The target is MepB, a protein from Bacilli, shown as what may be a single domain: MDSEKLLLEMFRDIEDLDLSIKGYEDQNKDYEAILVEINQTLYRCRRAKLTPKKKGYFVALWEKNKFNKNQTYNDQNMPGKLIITVIDGPQIGLFIIPRWTLIEKGILQTASQKGKMAFRIYPPWSKDLNDTASQTQTWQLDYFIDLSDVVDAKKIRQLI

The starting design is a helical minibinder of 88 residues: EDFDEYADEMYDLFEDRGYEAYKRIPKKYGQKPPKDYDDFFRRVANNSAFNDVLQEAFQQYPNDPSKAKSSILSGLEKFLEELVKEQQ

The site spans strands and loops of MepB. Target Phe58, Trp62, Met117 and Ala118 offer a nonpolar surface, bordered by Asp30 and by basic residues such as Lys54 and Arg120. The binder lays its first helix across this surface, with helices 2 and 3 alongside. None of these binders has been made or tested, so every structure and binding effect is a prediction.

## Variant 1: positions 2, 15 and 41

Together, p.Asp2Leu, p.Glu15Lys and p.Phe41Tyr greatly reduce predicted binding. In the parent sequence, the best design up to this point, Asp2 grazes target Trp62, Glu15 forms salt bridges with target Lys54 and Arg120, and Phe41 rests against target Thr132. The variant cannot be placed reliably. A lysine facing two positive side chains is a plausible cause, but the three changes cannot be separated here.

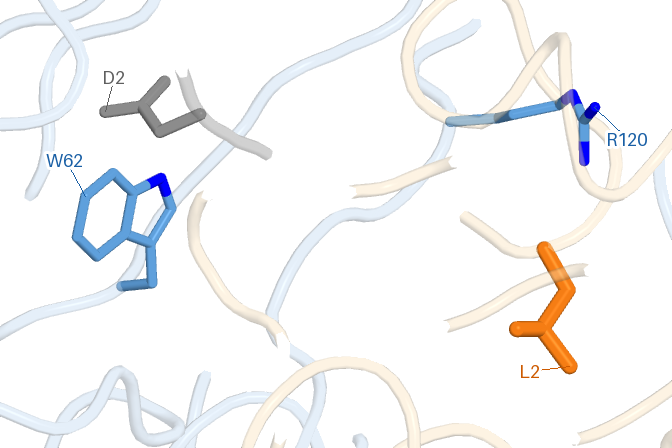
The p.Asp2Leu change laid onto the parent's pose near target Trp62 and Arg120, with the old side chain gray, the new one orange and target residues blue. In every panel, a dashed line is a polar contact in that particular model; the text goes by what most predictions agree on, which may be fewer bonds.

## Variant 2: position 45

Predicted binding is essentially unchanged by p.Ala45His. Ala45, in helix 2, only brushes target Thr132, and histidine finds no lasting partner. This edge position seems to have room for a larger side chain without profiting from it. The parent sequence stays.

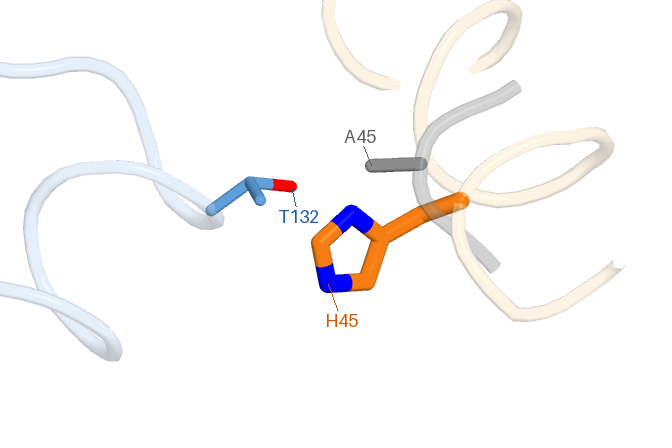
The p.Ala45His change, shown with target Thr132.

## Variant 3: positions 7, 8 and 59

Combining p.Ala7Leu, p.Asp8Val and p.Gln59Glu improves predicted binding. In helix 1, Leu7 keeps alanine's contact with target Phe58 and also reaches Met117. Val8 stays against Phe58 but gives up aspartate's contact with target Thr51. In helix 3, position 59 trades a contact with target Gln71 for a salt bridge to target Lys69.

Covering an aromatic ring with nonpolar side chains, and removing a charge beside it, makes chemical sense. However, the pose also shifts, and no single change can take the credit. All three enter the parent sequence.

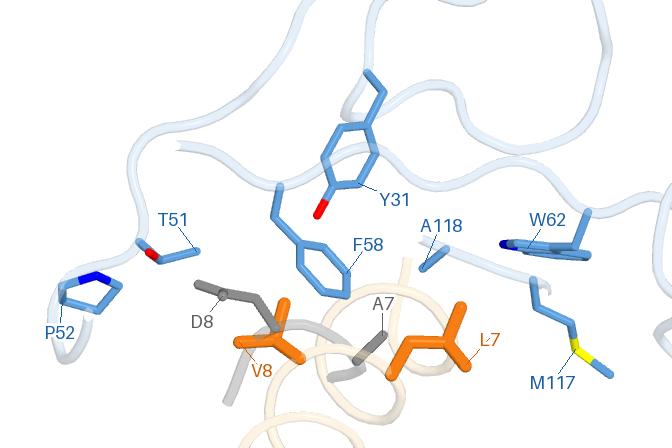
The p.Ala7Leu and p.Asp8Val changes among target residues including Phe58, Trp62 and Met117.

## Variant 4: position 36

With p.Asp36Gln, predicted binding is greatly reduced. Asp36 lies in a binder loop, only just reaching target Thr132 and Gln135, yet the variant has no dependable bound arrangement. Such faint contacts do not explain the loss. Aspartate often stabilizes the start of a helix, so it may be supporting helix 2.

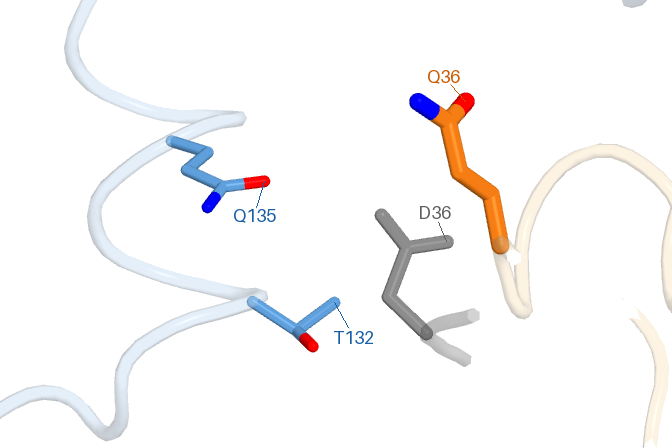
The p.Asp36Gln change laid onto the parent's pose, with target Thr132 and Gln135.

## Variant 5: position 15

The change p.Glu15Asn reduces predicted binding. Glu15 pairs with target Lys54 and Arg120, whereas the shorter, neutral asparagine merely skims Lys54. This basic patch appears to want a negative charge with enough reach, which also fits the result with lysine in variant 1. Glu15 is retained.

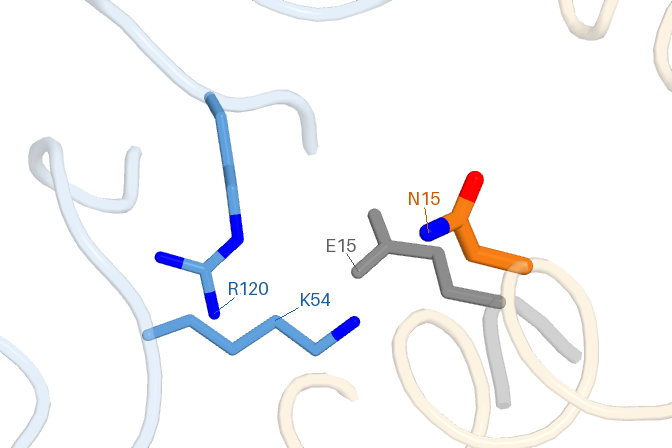
The p.Glu15Asn change beside target Lys54 and Arg120.

## Variant 6: position 4

Predicted binding is sharply reduced by p.Asp4Arg. Asp4, early in helix 1, lies against target Tyr31 and hydrogen-bonds to Trp62, but sits close to the like charge of target Asp30. Arginine might be expected to turn that repulsion into attraction, yet no convincing complex emerges. Its long side chain may simply not fit.

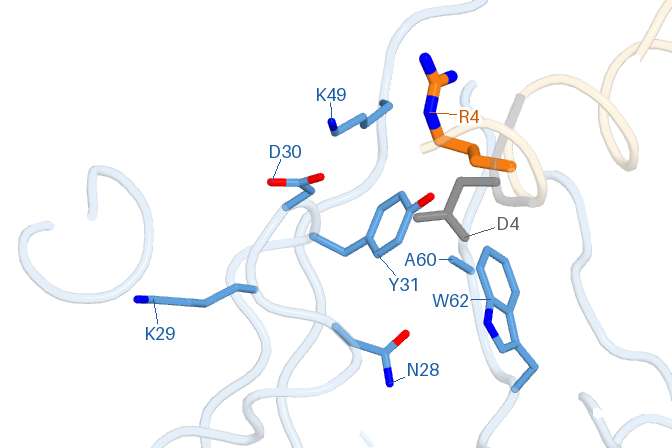
The p.Asp4Arg change among target residues including Asp30, Tyr31 and Trp62.

## Variant 7: position 4 again

Here p.Asp4Asn improves predicted binding. Asparagine is nearly the same size as aspartate, but is neutral and can donate hydrogen bonds. It keeps the contacts with target Tyr31 and Trp62 and hydrogen-bonds to Asn28 and Asp30 as well, so a repulsive neighbor becomes a partner. Elsewhere, binder Asp38 gains a salt bridge with target Lys116.

Taken with the arginine result, this suggests that the spot needs a compact polar group more than an opposite charge. Asn4 joins the parent sequence.

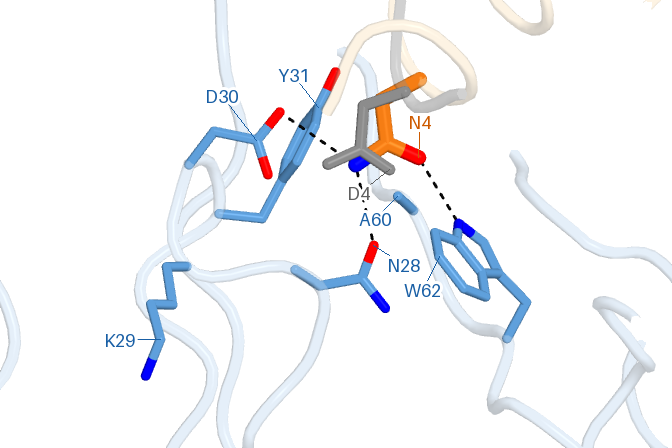
The p.Asp4Asn change with target Asn28, Asp30, Tyr31 and Trp62.

## Variant 8: positions 16, 37 and 41

A variant carrying p.Asp16His, p.Tyr37Phe and p.Phe41Asn shows reduced predicted binding. His16 loses aspartate's salt bridge with target Lys54. In helix 2, Phe37 meets target Thr132 just as tyrosine does, while Asn41 hardly reaches the target Lys116 that phenylalanine leans on. Binder Glu15 also loses its pairing with target Arg120. Weaker charge pairing and thinner packing could both contribute, and none of the changes is kept.

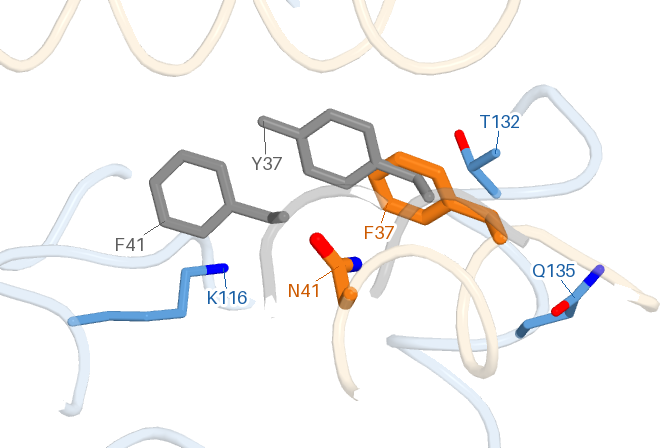
The p.Tyr37Phe and p.Phe41Asn changes with target Lys116, Thr132 and Gln135.

## Variant 9: position 41

On its own, p.Phe41Tyr reduces predicted binding. The ring now contacts target Thr132 instead of Lys116, and the salt bridges from binder Asp38 to target Lys116 and binder Glu59 to target Lys69 disappear. The added hydroxyl may alter how helix 2 settles. Both replacements tried here are more polar than phenylalanine, so a plain hydrophobic ring may suit the position best. Phe41 stays.

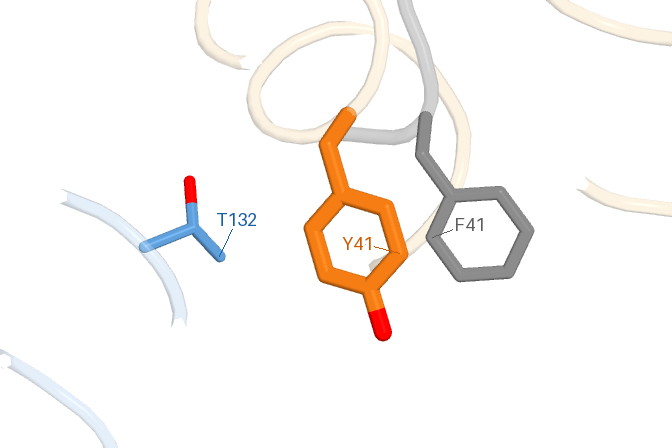
The p.Phe41Tyr change near target Thr132, with the old binder laid onto the new pose.

## Variant 10: positions 7, 45 and 69

Predicted binding is reduced when p.Leu7Ile, p.Ala45Asn and p.Lys69Glu are made together. Ile7 still touches target Phe58 but misses Met117, perhaps because it branches closer to the backbone than leucine. Position 45 remains marginal. Binder Lys69, in helix 4, sits near the like charge of target Lys53, but glutamate makes no stable contact in its place.

Binder Asn4 also loses its hydrogen bond to target Asp30. Poorer packing at position 7 is a reasonable, though unisolated, explanation, and the parent sequence stands.

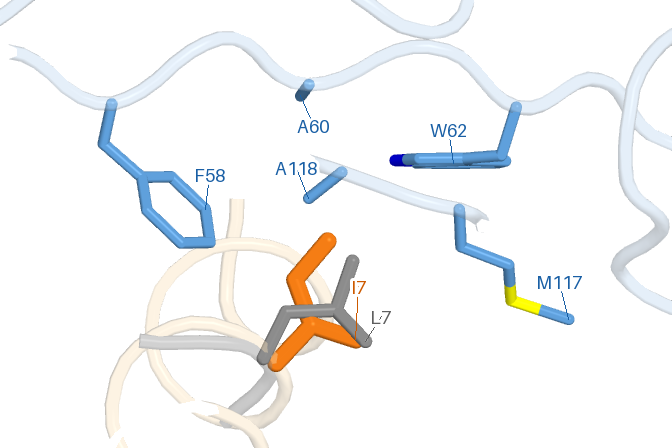
The p.Leu7Ile change with target Phe58, Trp62, Met117 and Ala118.

## Variant 11: position 59

Restoring the starting residue with p.Glu59Gln improves predicted binding. The salt bridge to target Lys69 goes, and glutamine has no consistent contact, so the contacts do not account for the gain. Exposed salt bridges often contribute little because water competes for both charges. The result suggests that variant 3 owes its advantage to position 7, position 8 or both. Gln59 is carried forward.

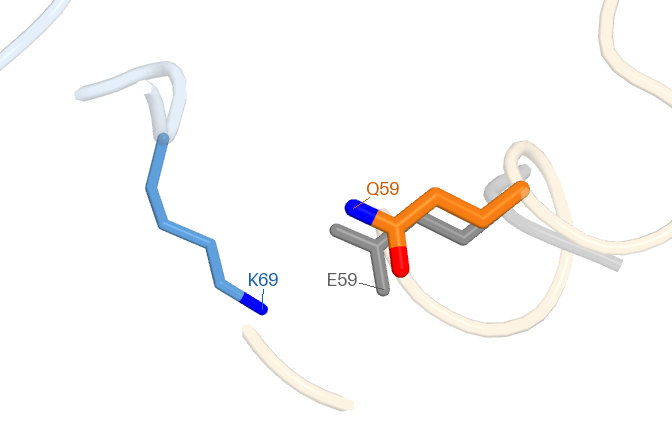
The p.Glu59Gln change beside target Lys69.

## Variant 12: position 3

The change p.Phe3Glu leaves predicted binding greatly reduced. Phe3 nestles against target Trp62, Asn70 and Met117. Glutamate instead forms a salt bridge with target Lys64 and a hydrogen bond to Asn70. The pose shifts, binder Tyr11 loses its contacts with target Phe58 and the Ala118 backbone, and binder Glu15 loses its salt bridge to target Arg120. The new polar bonds seem a poor exchange for a ring that helps seat helix 1.

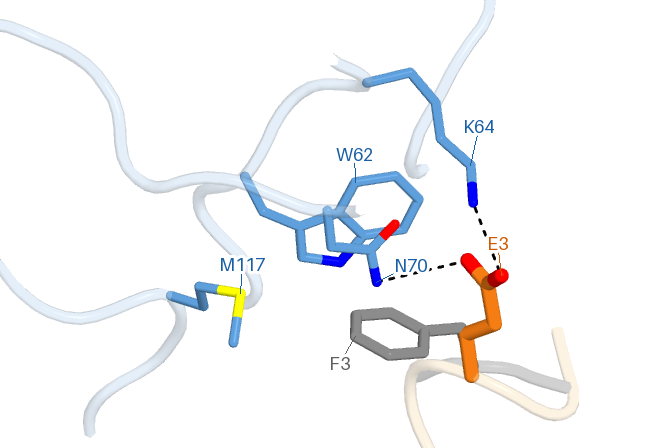
The p.Phe3Glu change with target Trp62, Lys64, Asn70 and Met117.

## Variant 13: positions 3, 7 and 12

Introducing p.Phe3Tyr, p.Leu7Tyr and p.Asp12Tyr greatly reduces predicted binding. In the parent sequence, Phe3 and Leu7 cover target Trp62, Phe58 and Met117, while Asp12 pairs with target Arg120. With the tyrosines, no trustworthy pose is found. Crowding, buried hydroxyls or the missing charge could each be responsible.

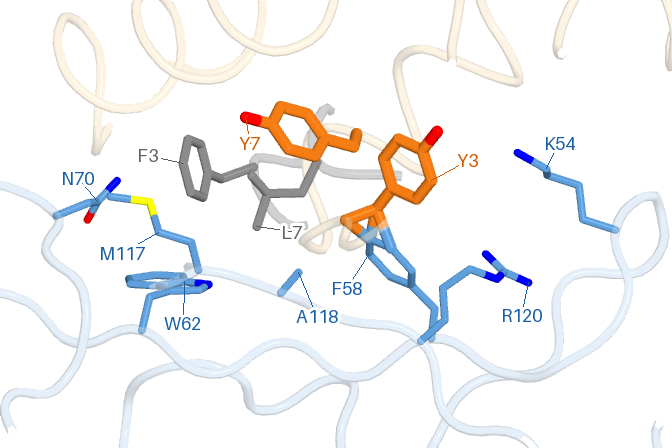
The p.Leu7Tyr and p.Phe3Tyr changes among target residues including Phe58, Trp62 and Met117.

## Variant 14: position 55

Shortening a helix 3 side chain with p.Gln55Asn reduces predicted binding. Both amides hydrogen-bond to the backbone of target Asn70, but only glutamine also lies snugly against that residue. The extra methylene probably supplies useful packing, and glutamine is generally more at home in a helix. Gln55 remains.

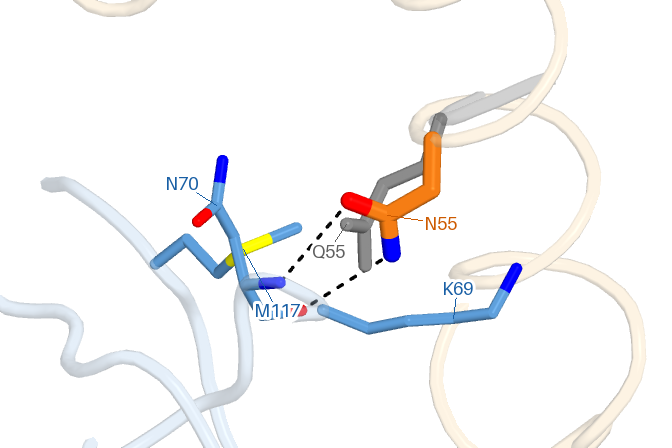
The p.Gln55Asn change with target Lys69, Asn70 and Met117.

## Variant 15: position 32

With p.Lys32Glu, predicted binding is improved. Neither side chain at this binder loop position makes a persistent target contact, so direct interactions offer no explanation. A more negative binder may complement the lysine-rich site at a distance, or the loop itself may benefit. Glu32 is kept.

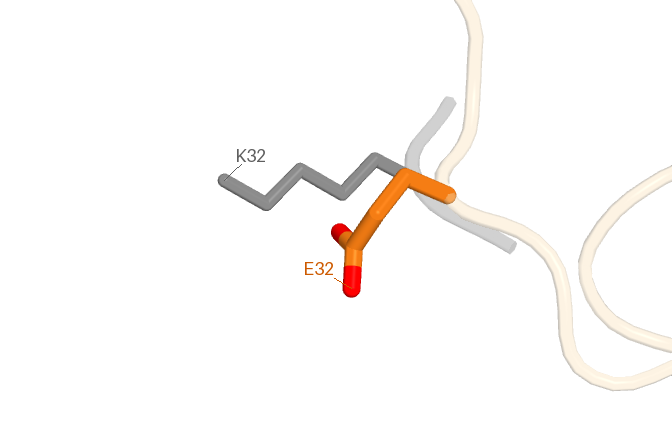
The p.Lys32Glu change, with no target residue close enough to be drawn.

## What MepB wants from a binder

Variant 15 is the best design overall. It differs from the start by p.Asp4Asn, p.Ala7Leu, p.Asp8Val and p.Lys32Glu, and its predicted binding is greatly improved, with a confidently modelled interface.

Its sequence is: EDFNEYLVEMYDLFEDRGYEAYKRIPKKYGQEPPKDYDDFFRRVANNSAFNDVLQEAFQQYPNDPSKAKSSILSGLEKFLEELVKEQQ

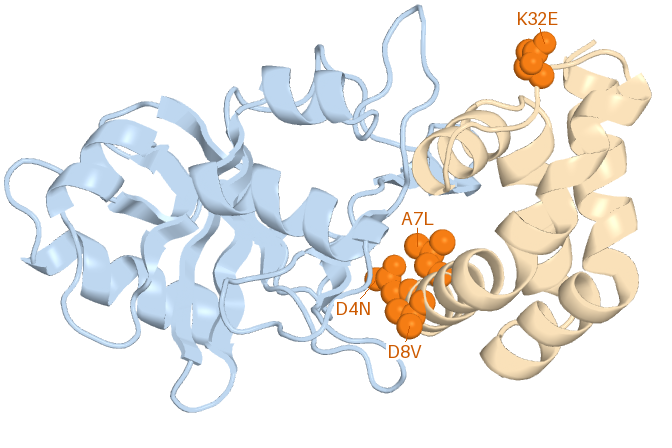
The final complex, with the target pale blue, the binder pale orange and side chains that differ from the start as orange spheres.

The predictions favor a nonpolar face on binder helix 1. Phe3 covers target Trp62 and Met117, while Leu7 and Val8, which were introduced together, meet target Phe58. Binder Tyr11, never varied, also lies on Phe58 and hydrogen-bonds to the target's Ala118 backbone.

Around that face, they favor a small neutral amide at binder position 4, next to target Asp30, and acidic residues facing target Lys54 and Arg120. The evidence is clearest for binder Glu15, since Asp12 and Asp16 were changed only in combinations. On the flanks, they prefer binder Phe41 against target Lys116 and binder Gln55 against target Asn70, with Glu32 and Asp36 in the binder's loop for less certain reasons.

They argue against a negative charge at position 3, arginine at position 4, several bulky replacements at once along helix 1, and removing the charge at position 15. An added salt bridge is not enough to justify a change: at both positions 3 and 59, predicted binding is better with the uncharged residue.